# A nanobody against an algal globin, replacement by replacement

The starting design is a 119-residue nanobody modelled against a globin domain-containing protein from the Closterium peracerosum-strigosum-littorale complex. Its CDR3 lies against the target's helices, while CDR1, CDR2 and the framework reach loops near both ends of the target chain. All structures and binding effects here are computed, not measured.

Target sequence: MGSLGSSGAAEFILPSEQVQLIKDSFKAKIQADVPYHAMTLFINLFKIVPEAKGLISMTRDYTGPMRENKALQAHATTVLKKVVNIATNLDKEKQVEMYRTSLATLGGRHIGYGVKLKHAAKLRDAFVLTIANAMGDTWRGDVEAAWIAAYDAIEQMFVVGLVGLAAPK

Starting nanobody: QVQLVESGGGLVQPGGSLRLSCAASGFTIGRASMYWVRQAPGKGPEWLSHMSAGSGDTKYTDSVKGRFTISRDNAKNTLYLQMNSLKPDDTAVYYCVAIIRLGTLQVYWGQGTQVTVSS

Predicted structure:
């Protein structure tokens, strides 16, 4: 355990009590309808960054109501589930080291899609808005801090790959 | 006005040593996640070493582990790469890269410094 290259991983590790706040609030406010909240995330993103519709093949030529876009719903659900799964394991050093690699790889793949650092910043805004709306009156203090800390760690690990700084093999 | 300036590159014989410096301005280097990256002619960029924001924990790619050492001097706001046992394959432009949250997440690259290892 001691020499697992825990260097670097410490930068992204969250206290267990923050992870527990995320787990509890997710179960209370989001778990019952993950697809709905995942679609809300992308709808919020498109309000903030309208050109993002053109970057995503599932929405580029779509003309119907966005909440009826089943292909986007499947993709969005996968994205939100991945974010939550990572967020709820950020207190585990071994897991964080794995996420550094997997998120950097994922970030690197998004270079080819035309995703830039500025888009990552706007996705953060869309995410915070989405979670805050889901939490309602419980979006305060320590819950807010926990979700933001988790997303910020995930974003930075992703951006490492997006800007060409993939984790070592 | 963030700036990263690398220095210390040059021509060296195989087996020799060099110490690269990366002077940072416009931010406190200890708050940034810092990287050394190199790019050899005709190759893509290669990540070499990382130093974590805050704690300063380090990580290395296998090809340089044991030969290269990353370090930081917070008082001088400077990152270093000590390179020992240099090989011709280490010939490249070496870049310092900072990732730091200043409101939003920011990424800064230096201009690079040339290292040439030739017999």
């Amino acid at each position: 355990m001691g020499s697992l290259g825990s260097s670097g991983a410490a930068e992204f590790i969250l206290p267990s009590e923050q992870v527990q706040l995320i787990k509890d609030s997710f179960k209370a406010k989001i778990q019952a309808d993950v697809p709905y909240h995942a679609m809300t995330l992308f709808i919020n993103l498109f309000k903030i960054v309208p050109e993002a519709k053109g970057l995503i093949s599932m929405t580029r030529d779509y003309t119907g109501p966005m909440r009826e876009n089943k292909a986007l719903q499947a993709h969005a659900t996968t994205v939100l589930k991945k974010v939550v799964n990572i967020a709820t394991n950020l207190d585990k050093e071994k897991q964080v080291e794995m996420y550094r690699t997997s998120l950097a790889t994922l970030g690197g793949r998004h270079i080819g899609y035309g995703v830039k650092l500025k888009h990552a910043a706007k996705l953060r805004d869309a995410f915070v808005l989405t979670i805050a709306n889901a939490m309602g009156d419980t979006w305060r203090g320590d819950v807010e801090a926990a979700w933001i800390a988790a997303y910020d760690a995930i974003e930075q690990m992703f951006v490492v790959g997006l800007v060409g700084l993939a984790a070592p093999k | 006005q963030v700036q990263l300036v690398e220095s210390g590159g040059g021509l060296v014989q195989p087996g020799g040593s060099l110490r690269l410096s990366c002077a940072a301005s416009g931010f406190t280097i200890g708050r940034a996640s810092m990287y050394w990256v190199r790019q050899a002619p005709g190759k893509g960029p290669e990540w070499l070493s990382h130093m974590s924001a805050g704690s300063g924990d380090t990580k290395y790619t296998d090809s340089v582990k044991g030969r290269f050492t990353i370090s930081r001097d917070n008082a001088k706001n400077t990152l270093y790469l000590q390179m020992n046992s240099l090989k011709p394959d280490d010939t490249a432009v070496y870049y310092c890269v900072a990732i730091i949250r200043l409101g939003t997440l920011q990424v800064y690259w230096g201009q690079g410094t040339q290292v040439t290892v030739s017999s």

Numbering runs sequentially along each chain, without an antibody scheme. In CDR3, Ile99 rests on target Gln156 and Val160, Leu105 covers target Glu155, Gln156 and Val159, and Arg101 forms salt bridges with target Asp152 and Glu155. Binder Tyr35 and Trp109 meet target Leu165. Binder Ser33, Ser52 and Ala53 gather around target Glu11, and binder His50 hydrogen-bonds to target Arg100.

Each mutant is built from, and compared with, the best design so far, called the reference.

## Tyrosine in place of Leu105

Can this CDR3 position take an aromatic ring with a hydroxyl?

Prediction: The mutant ranks far worse. Leucine lies against target Glu155, Gln156 and Val159, whereas tyrosine leaves the nanobody without a reliable pose. The longer, more rigid side chain probably fits this helix surface poorly.

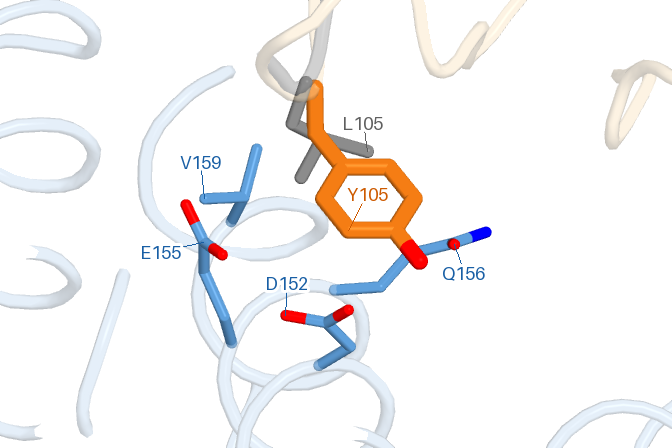
Tyrosine (orange) in place of Leu105 (gray), overlaid on the reference pose, with target Asp152, Glu155, Gln156 and Val159 in blue. The close-ups each come from a single predicted structure, whose polar contacts are dashed; the description keeps to bonds found in a majority of the models.

## Tryptophan in place of Asp57

What happens when a small acid in CDR2 becomes a broad ring?

Prediction: This replacement is expected to enhance affinity, and the mutant becomes the reference. Aspartate only grazes the target's N-terminal loop, while tryptophan settles against Ser7 and Gly8 there, plausibly because small residues let a flat ring approach closely.

Elsewhere, binder Trp47 gains a hydrogen bond to the backbone of target Leu165. Binder Ser52 and Trp109 lose their packing on target Glu11 and Leu165, respectively, and binder Lys59 loses its salt bridge to target Glu97.

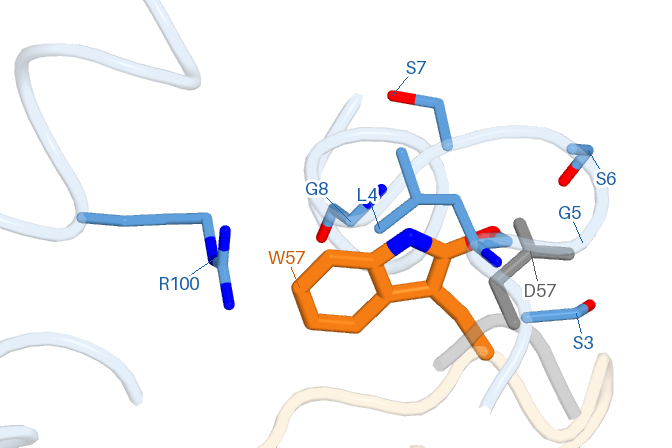
Tryptophan in place of Asp57, with target Ser3 through Gly8 and Arg100.

## Asparagine in place of Ile99

Does a polar side chain of similar size suit this CDR3 site?

Prediction: The calculation strongly disfavors it. In the reference, isoleucine touches target Gln156, Val160 and Leu165; with asparagine, no dependable arrangement emerges. An amide may lack hydrogen-bond partners on this largely nonpolar patch.

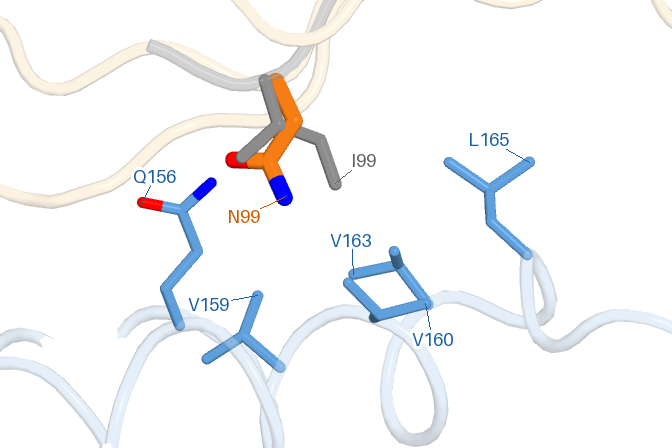
Asparagine in place of Ile99, overlaid on the reference pose near target Gln156, Val160 and Leu165.

## Leucine in place of Ser52

How does CDR2 respond to a larger, nonpolar residue here?

Prediction: The mutant is predicted to bind far worse. Serine just brushes target Glu11, while leucine reaches target Gly8 and Arg100, and binder Ser33 gains a hydrogen bond to Glu11. Despite the added contacts, leucine may crowd these charged groups or screen them from water.

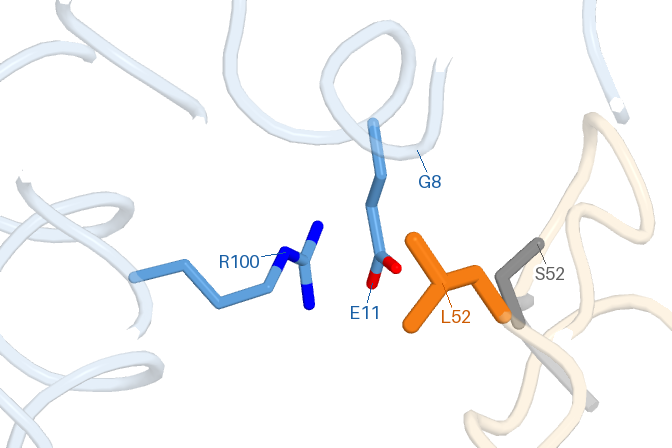
Leucine in place of Ser52, among target Gly8, Glu11 and Arg100.

## Lysine in place of Ser33, arginine in place of Ala53

What comes of putting positive charges in CDR1 and CDR2 beside target Glu11?

Prediction: Together they rank far worse. The original residues scarcely reach target Glu11, and both new ones form salt bridges with it. Lysine also meets target Phe12 and Val160, and arginine hydrogen-bonds to target Glu11 and Gln156, but binder Ile99 loses its packing on Gln156. The long chains may disturb neighboring contacts, though neither can be blamed individually.

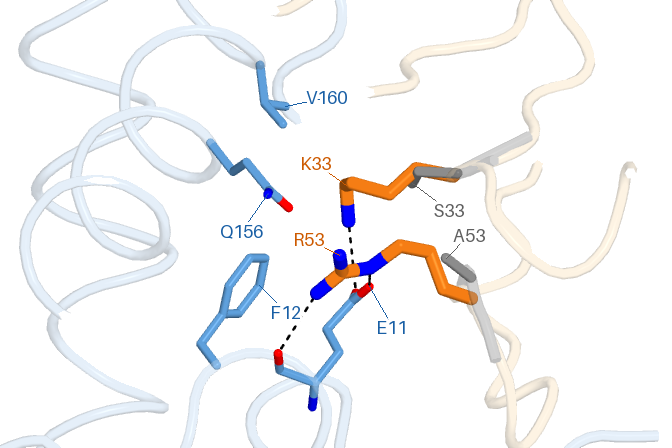
Lysine in place of Ser33 and arginine in place of Ala53, with target Glu11, Phe12, Gln156 and Val160.

## Tryptophan in place of Leu105

Is there room for the largest aromatic side chain in this part of CDR3?

Prediction: Tryptophan is expected to reduce affinity sharply. Leucine's fit against target Glu155, Gln156 and Val159 gives way to an uncertain pose. As with tyrosine, excess bulk is a likely cause.

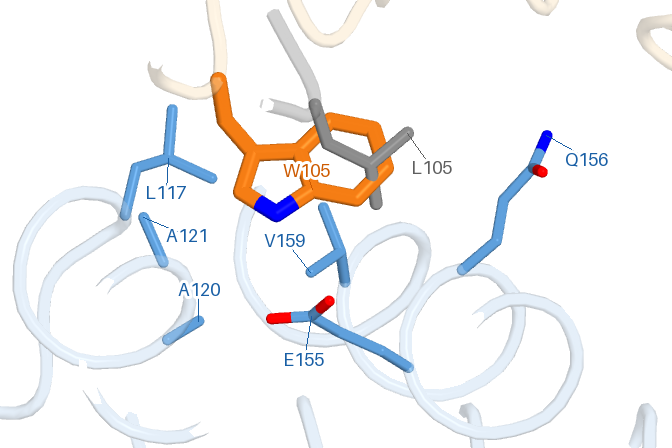
Tryptophan in place of Leu105, near target Leu117, Ala121, Glu155, Gln156 and Val159.

## Asparagine in place of Tyr35

Can a small amide stand in for this CDR1 ring?

Prediction: It ranks far below the reference. Tyrosine leans on Leu165 in the target's C-terminal loop, and the mutant cannot be placed with confidence. Asparagine presumably offers too little surface to cover that leucine.

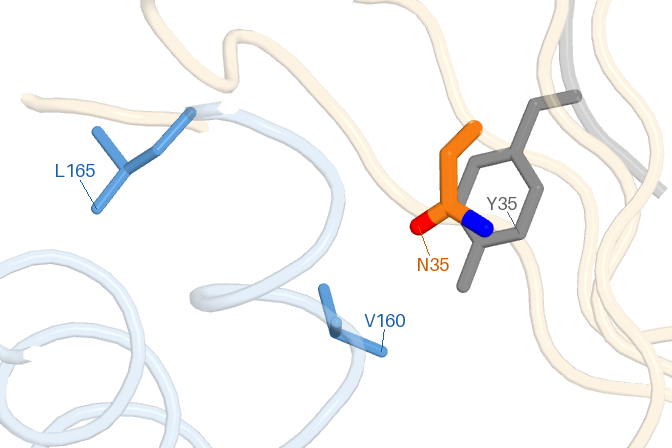
Asparagine in place of Tyr35, with target Val160 and Leu165.

## Glutamate in place of Tyr35

What about a longer, negatively charged side chain?

Prediction: Glutamate is heavily disfavored by the calculation. No trustworthy pose replaces the one in which tyrosine meets target Leu165. A carboxylate is costly to remove from water, which may make it a poor neighbor for leucine.

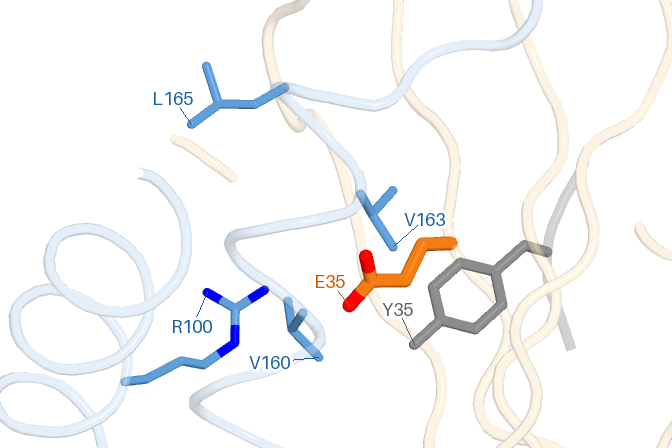
Glutamate in place of Tyr35, with target Arg100, Val160, Val163 and Leu165.

## Threonine in place of Ser52, isoleucine in place of Thr104

Do modest enlargements in CDR2 and CDR3 make a difference?

Prediction: The ranking is essentially unchanged, and neither replacement is kept. Threonine makes fuller contact with target Glu11 than serine does, and isoleucine sits on target Ala121 like its predecessor. Both appear tolerated, although opposing effects could cancel.

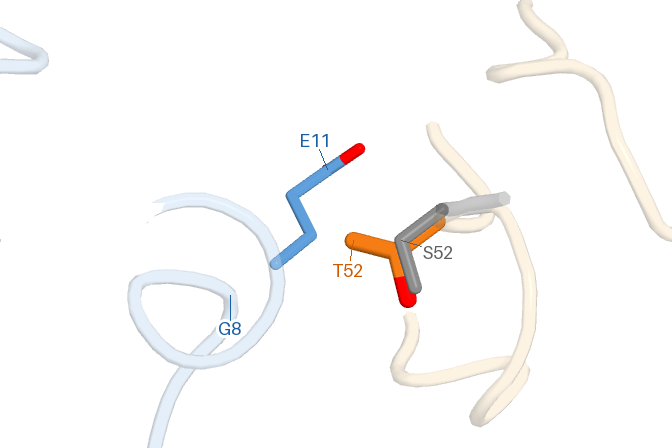
Threonine in place of Ser52, beside target Gly8 and Glu11.

## Lysine in place of Gly54

What follows from giving this CDR2 glycine a long, charged side chain?

Prediction: The mutant is predicted to bind better and becomes the reference, carrying Trp57 and Lys54. Neither glycine nor lysine touches the target consistently, so the contacts do not explain the gain.

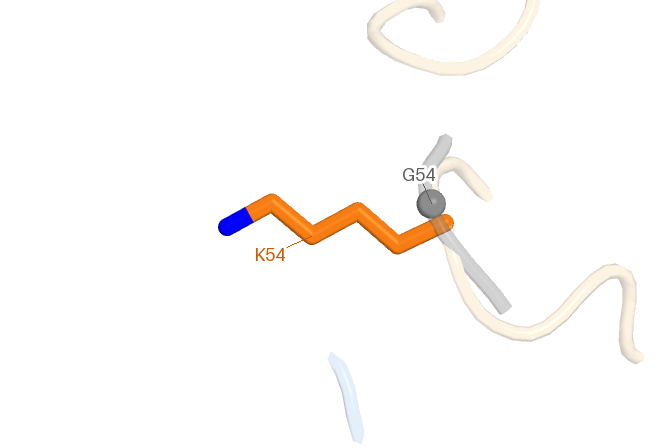
Lysine in place of Gly54, with no target residue near enough to draw.

## Aspartate in place of Leu105

How does a short acid fare at this CDR3 position?

Prediction: It ranks far worse. Leucine covers target Glu155, Gln156 and Val159, but the aspartate mutant finds no convincing pose. It removes nonpolar surface and may be repelled by Glu155, suggesting that chemistry matters here as well as size.

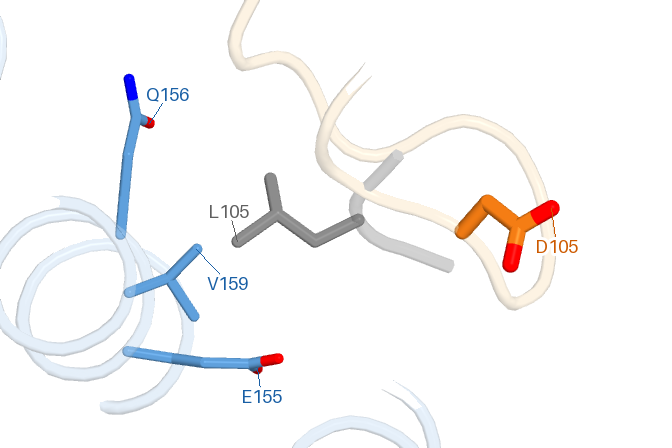
Aspartate in place of Leu105, with target Glu155, Gln156 and Val159.

## Glycine in place of Ser33, histidine in place of Tyr35

What is the effect of shrinking both CDR1 residues?

Prediction: The pair is expected to reduce affinity greatly. Glycine gives up serine's faint contact with target Glu11 and Gln156, histidine still meets target Leu165, and binder Lys59 loses its packing on target Ala167. A smaller, more polar ring or a looser backbone could be responsible; this mutant cannot separate them.

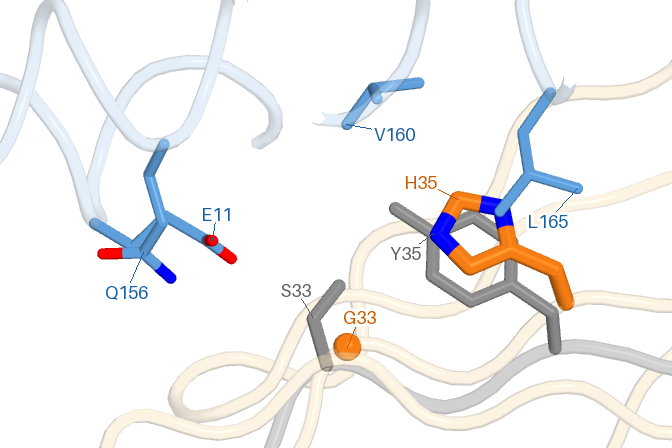
Glycine in place of Ser33 and histidine in place of Tyr35, with target Glu11, Gln156, Val160 and Leu165.

## Asparagine in place of Gln106

Does shortening this CDR3 amide matter?

Prediction: The mutant ranks about level with the reference, so glutamine stays. Neither side chain holds a lasting contact with the target, consistent with the neutral result.

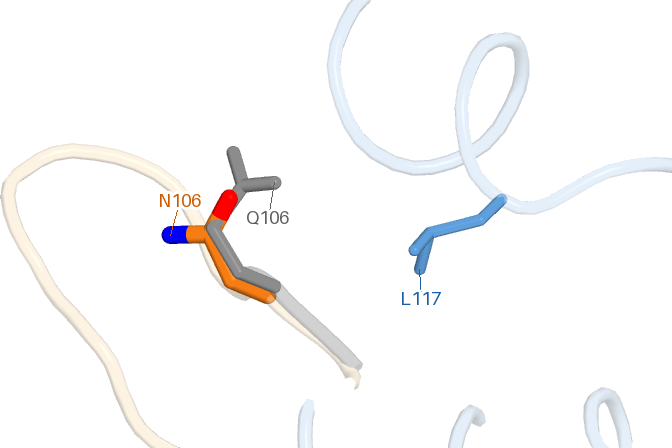
Asparagine in place of Gln106, with target Leu117.

## Tyrosine in place of Ile99

Can an aromatic ring take over this CDR3 contact?

Prediction: Much weaker binding is predicted. Isoleucine nestles against target Gln156, Val160 and Leu165, whereas the mutant's placement is unresolved. Taken with asparagine, this suggests a site that needs both moderate size and nonpolar character.

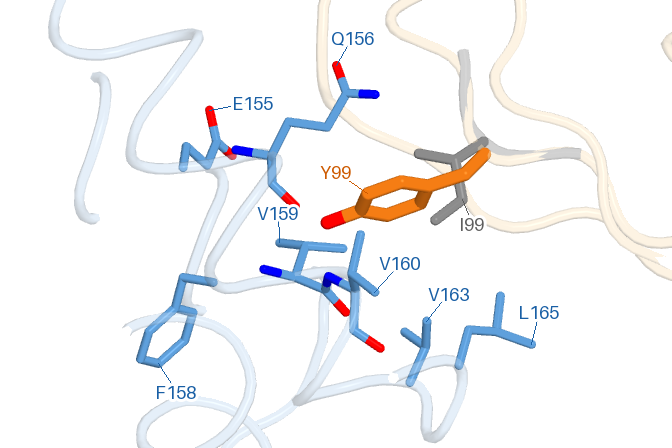
Tyrosine in place of Ile99, overlaid on the reference pose near target Gln156, Val159, Val160, Val163 and Leu165.

## Methionine in place of Tyr35

Does a flexible, nonpolar chain serve in this part of CDR1?

Prediction: The calculation disfavors methionine by a wide margin. Without tyrosine against target Leu165, the pose again becomes unreliable. Hydrophobicity alone seems insufficient, and the ring's shape or its hydroxyl may matter.

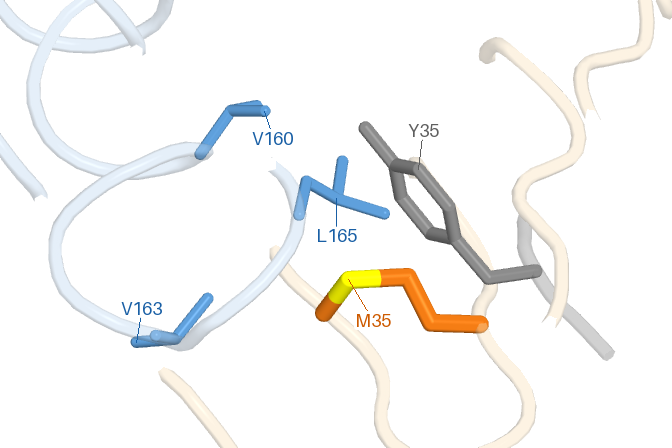
Methionine in place of Tyr35, with target Val160, Val163 and Leu165.

## Phenylalanine in place of Leu105

How does a purely nonpolar ring compare with the CDR3 leucine?

Prediction: It ranks worse, though less severely than the earlier replacements here. Phenylalanine keeps the contacts with target Glu155, Gln156 and Val159, and binder Ile99 gains one with target Val163. However, binder Arg101 loses its packing on target Asp152 and its hydrogen bond to that backbone, and now presses against the like-charged target Arg124. The ring may fit only by displacing its neighbors.

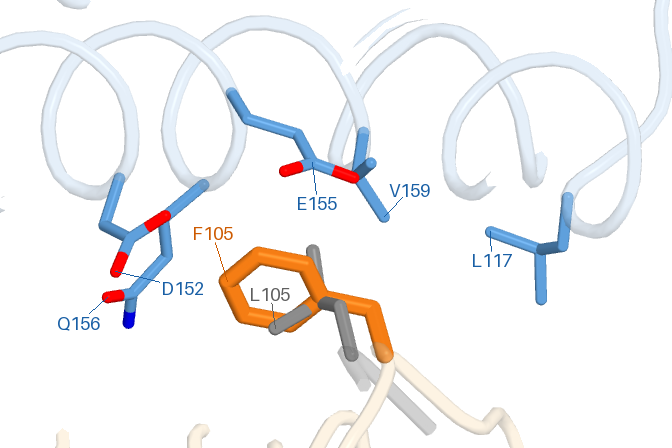
Phenylalanine in place of Leu105, with target Leu117, Asp152, Glu155, Gln156 and Val159.

## Lysine in place of Ser52

Does a positive charge in CDR2 suit the space between target Glu11 and Arg100?

Prediction: A large loss of affinity is expected. Where serine only skims target Glu11, lysine lies against Glu11 and Arg100 and hydrogen-bonds to the backbone of target Gly8. Repulsion from Arg100, plus the crowding suspected with leucine, may outweigh those contacts.

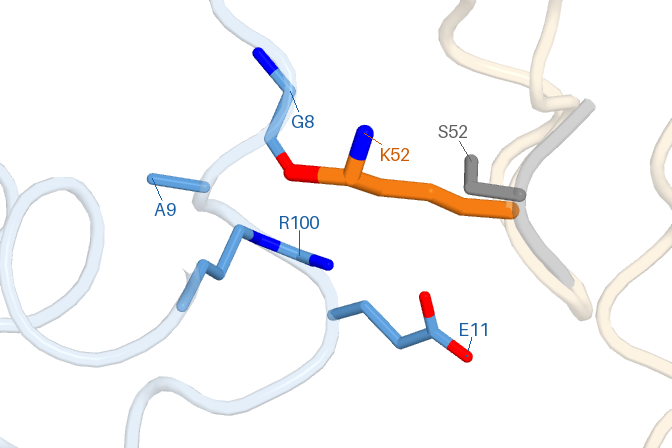
Lysine in place of Ser52, with target Gly8, Ala9, Glu11 and Arg100.

## Aspartate in place of Ser52, leucine in place of Ile99

What happens when a short acid in CDR2 accompanies a differently branched chain in CDR3?

Prediction: The calculation favors this mutant, and both replacements are kept. Aspartate forms a salt bridge with target Arg100 that serine lacks, and rests against target Glu11 despite their like charges. Binder Lys54 and Ser55 gain backbone hydrogen bonds to Glu11, and Ser55 also meets target Ala10.

Leucine retains target Gln156 but gives up Val160 and Leu165, while binder Val107 loses target Leu117. The new polar network plausibly drives the gain, but neither replacement is tested alone.

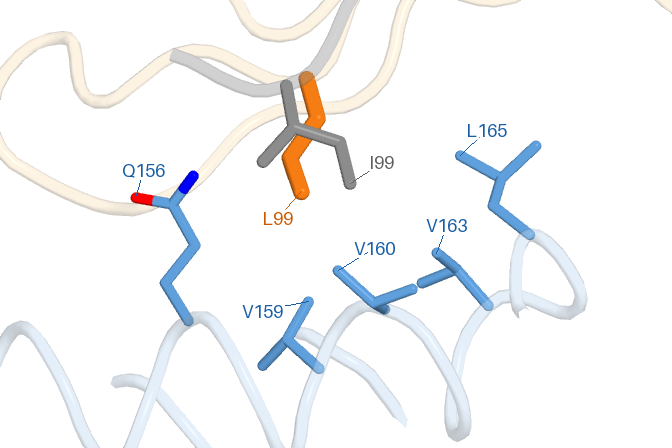
Leucine in place of Ile99, with target Gln156, Val159, Val160, Val163 and Leu165.

## The resulting design

The best design overall carries aspartate in place of Ser52, lysine in place of Gly54, tryptophan in place of Asp57 and leucine in place of Ile99. It ranks far better than the start, and its interface is predicted with confidence.

Final nanobody: QVQLVESGGGLVQPGGSLRLSCAASGFTIGRASMYWVRQAPGKGPEWLSHMDAKSGWTKYTDSVKGRFTISRDNAKNTLYLQMNSLKPDDTAVYYCVALIRLGTLQVYWGQGTQVTVSS

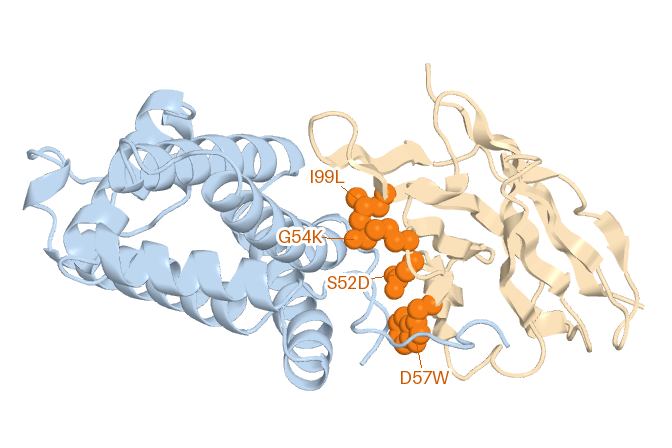
The final complex, with the target pale blue, the nanobody pale orange and the side chains that differ from the start as orange spheres.

## What does this target want from a binder?

Against the target helix bearing Gln156 and Val159, the predictions favor medium-sized aliphatic side chains: leucine at binder position 105, and isoleucine or leucine at 99. Nearby, binder Arg101, never itself replaced, pairs with target Asp152 and Glu155. At target Leu165, they favor keeping binder Tyr35, with framework Trp47 covering the same loop.

Along the target's N-terminal loop, they favor tryptophan at binder position 57 and a short polar residue at 52, where aspartate can reach target Arg100 while the CDR2 backbone hydrogen-bonds to target Glu11. Lysine at binder position 54 is also favored, for reasons that remain unclear.

On the binder, the predictions argue against aromatic or strongly polar residues at 99 and 105, giving up tyrosine at 35, leucine or lysine at 52, and long positive side chains at 33 and 53 together. Extra contacts alone do not ensure better predicted binding, since size and charge must also suit the surroundings.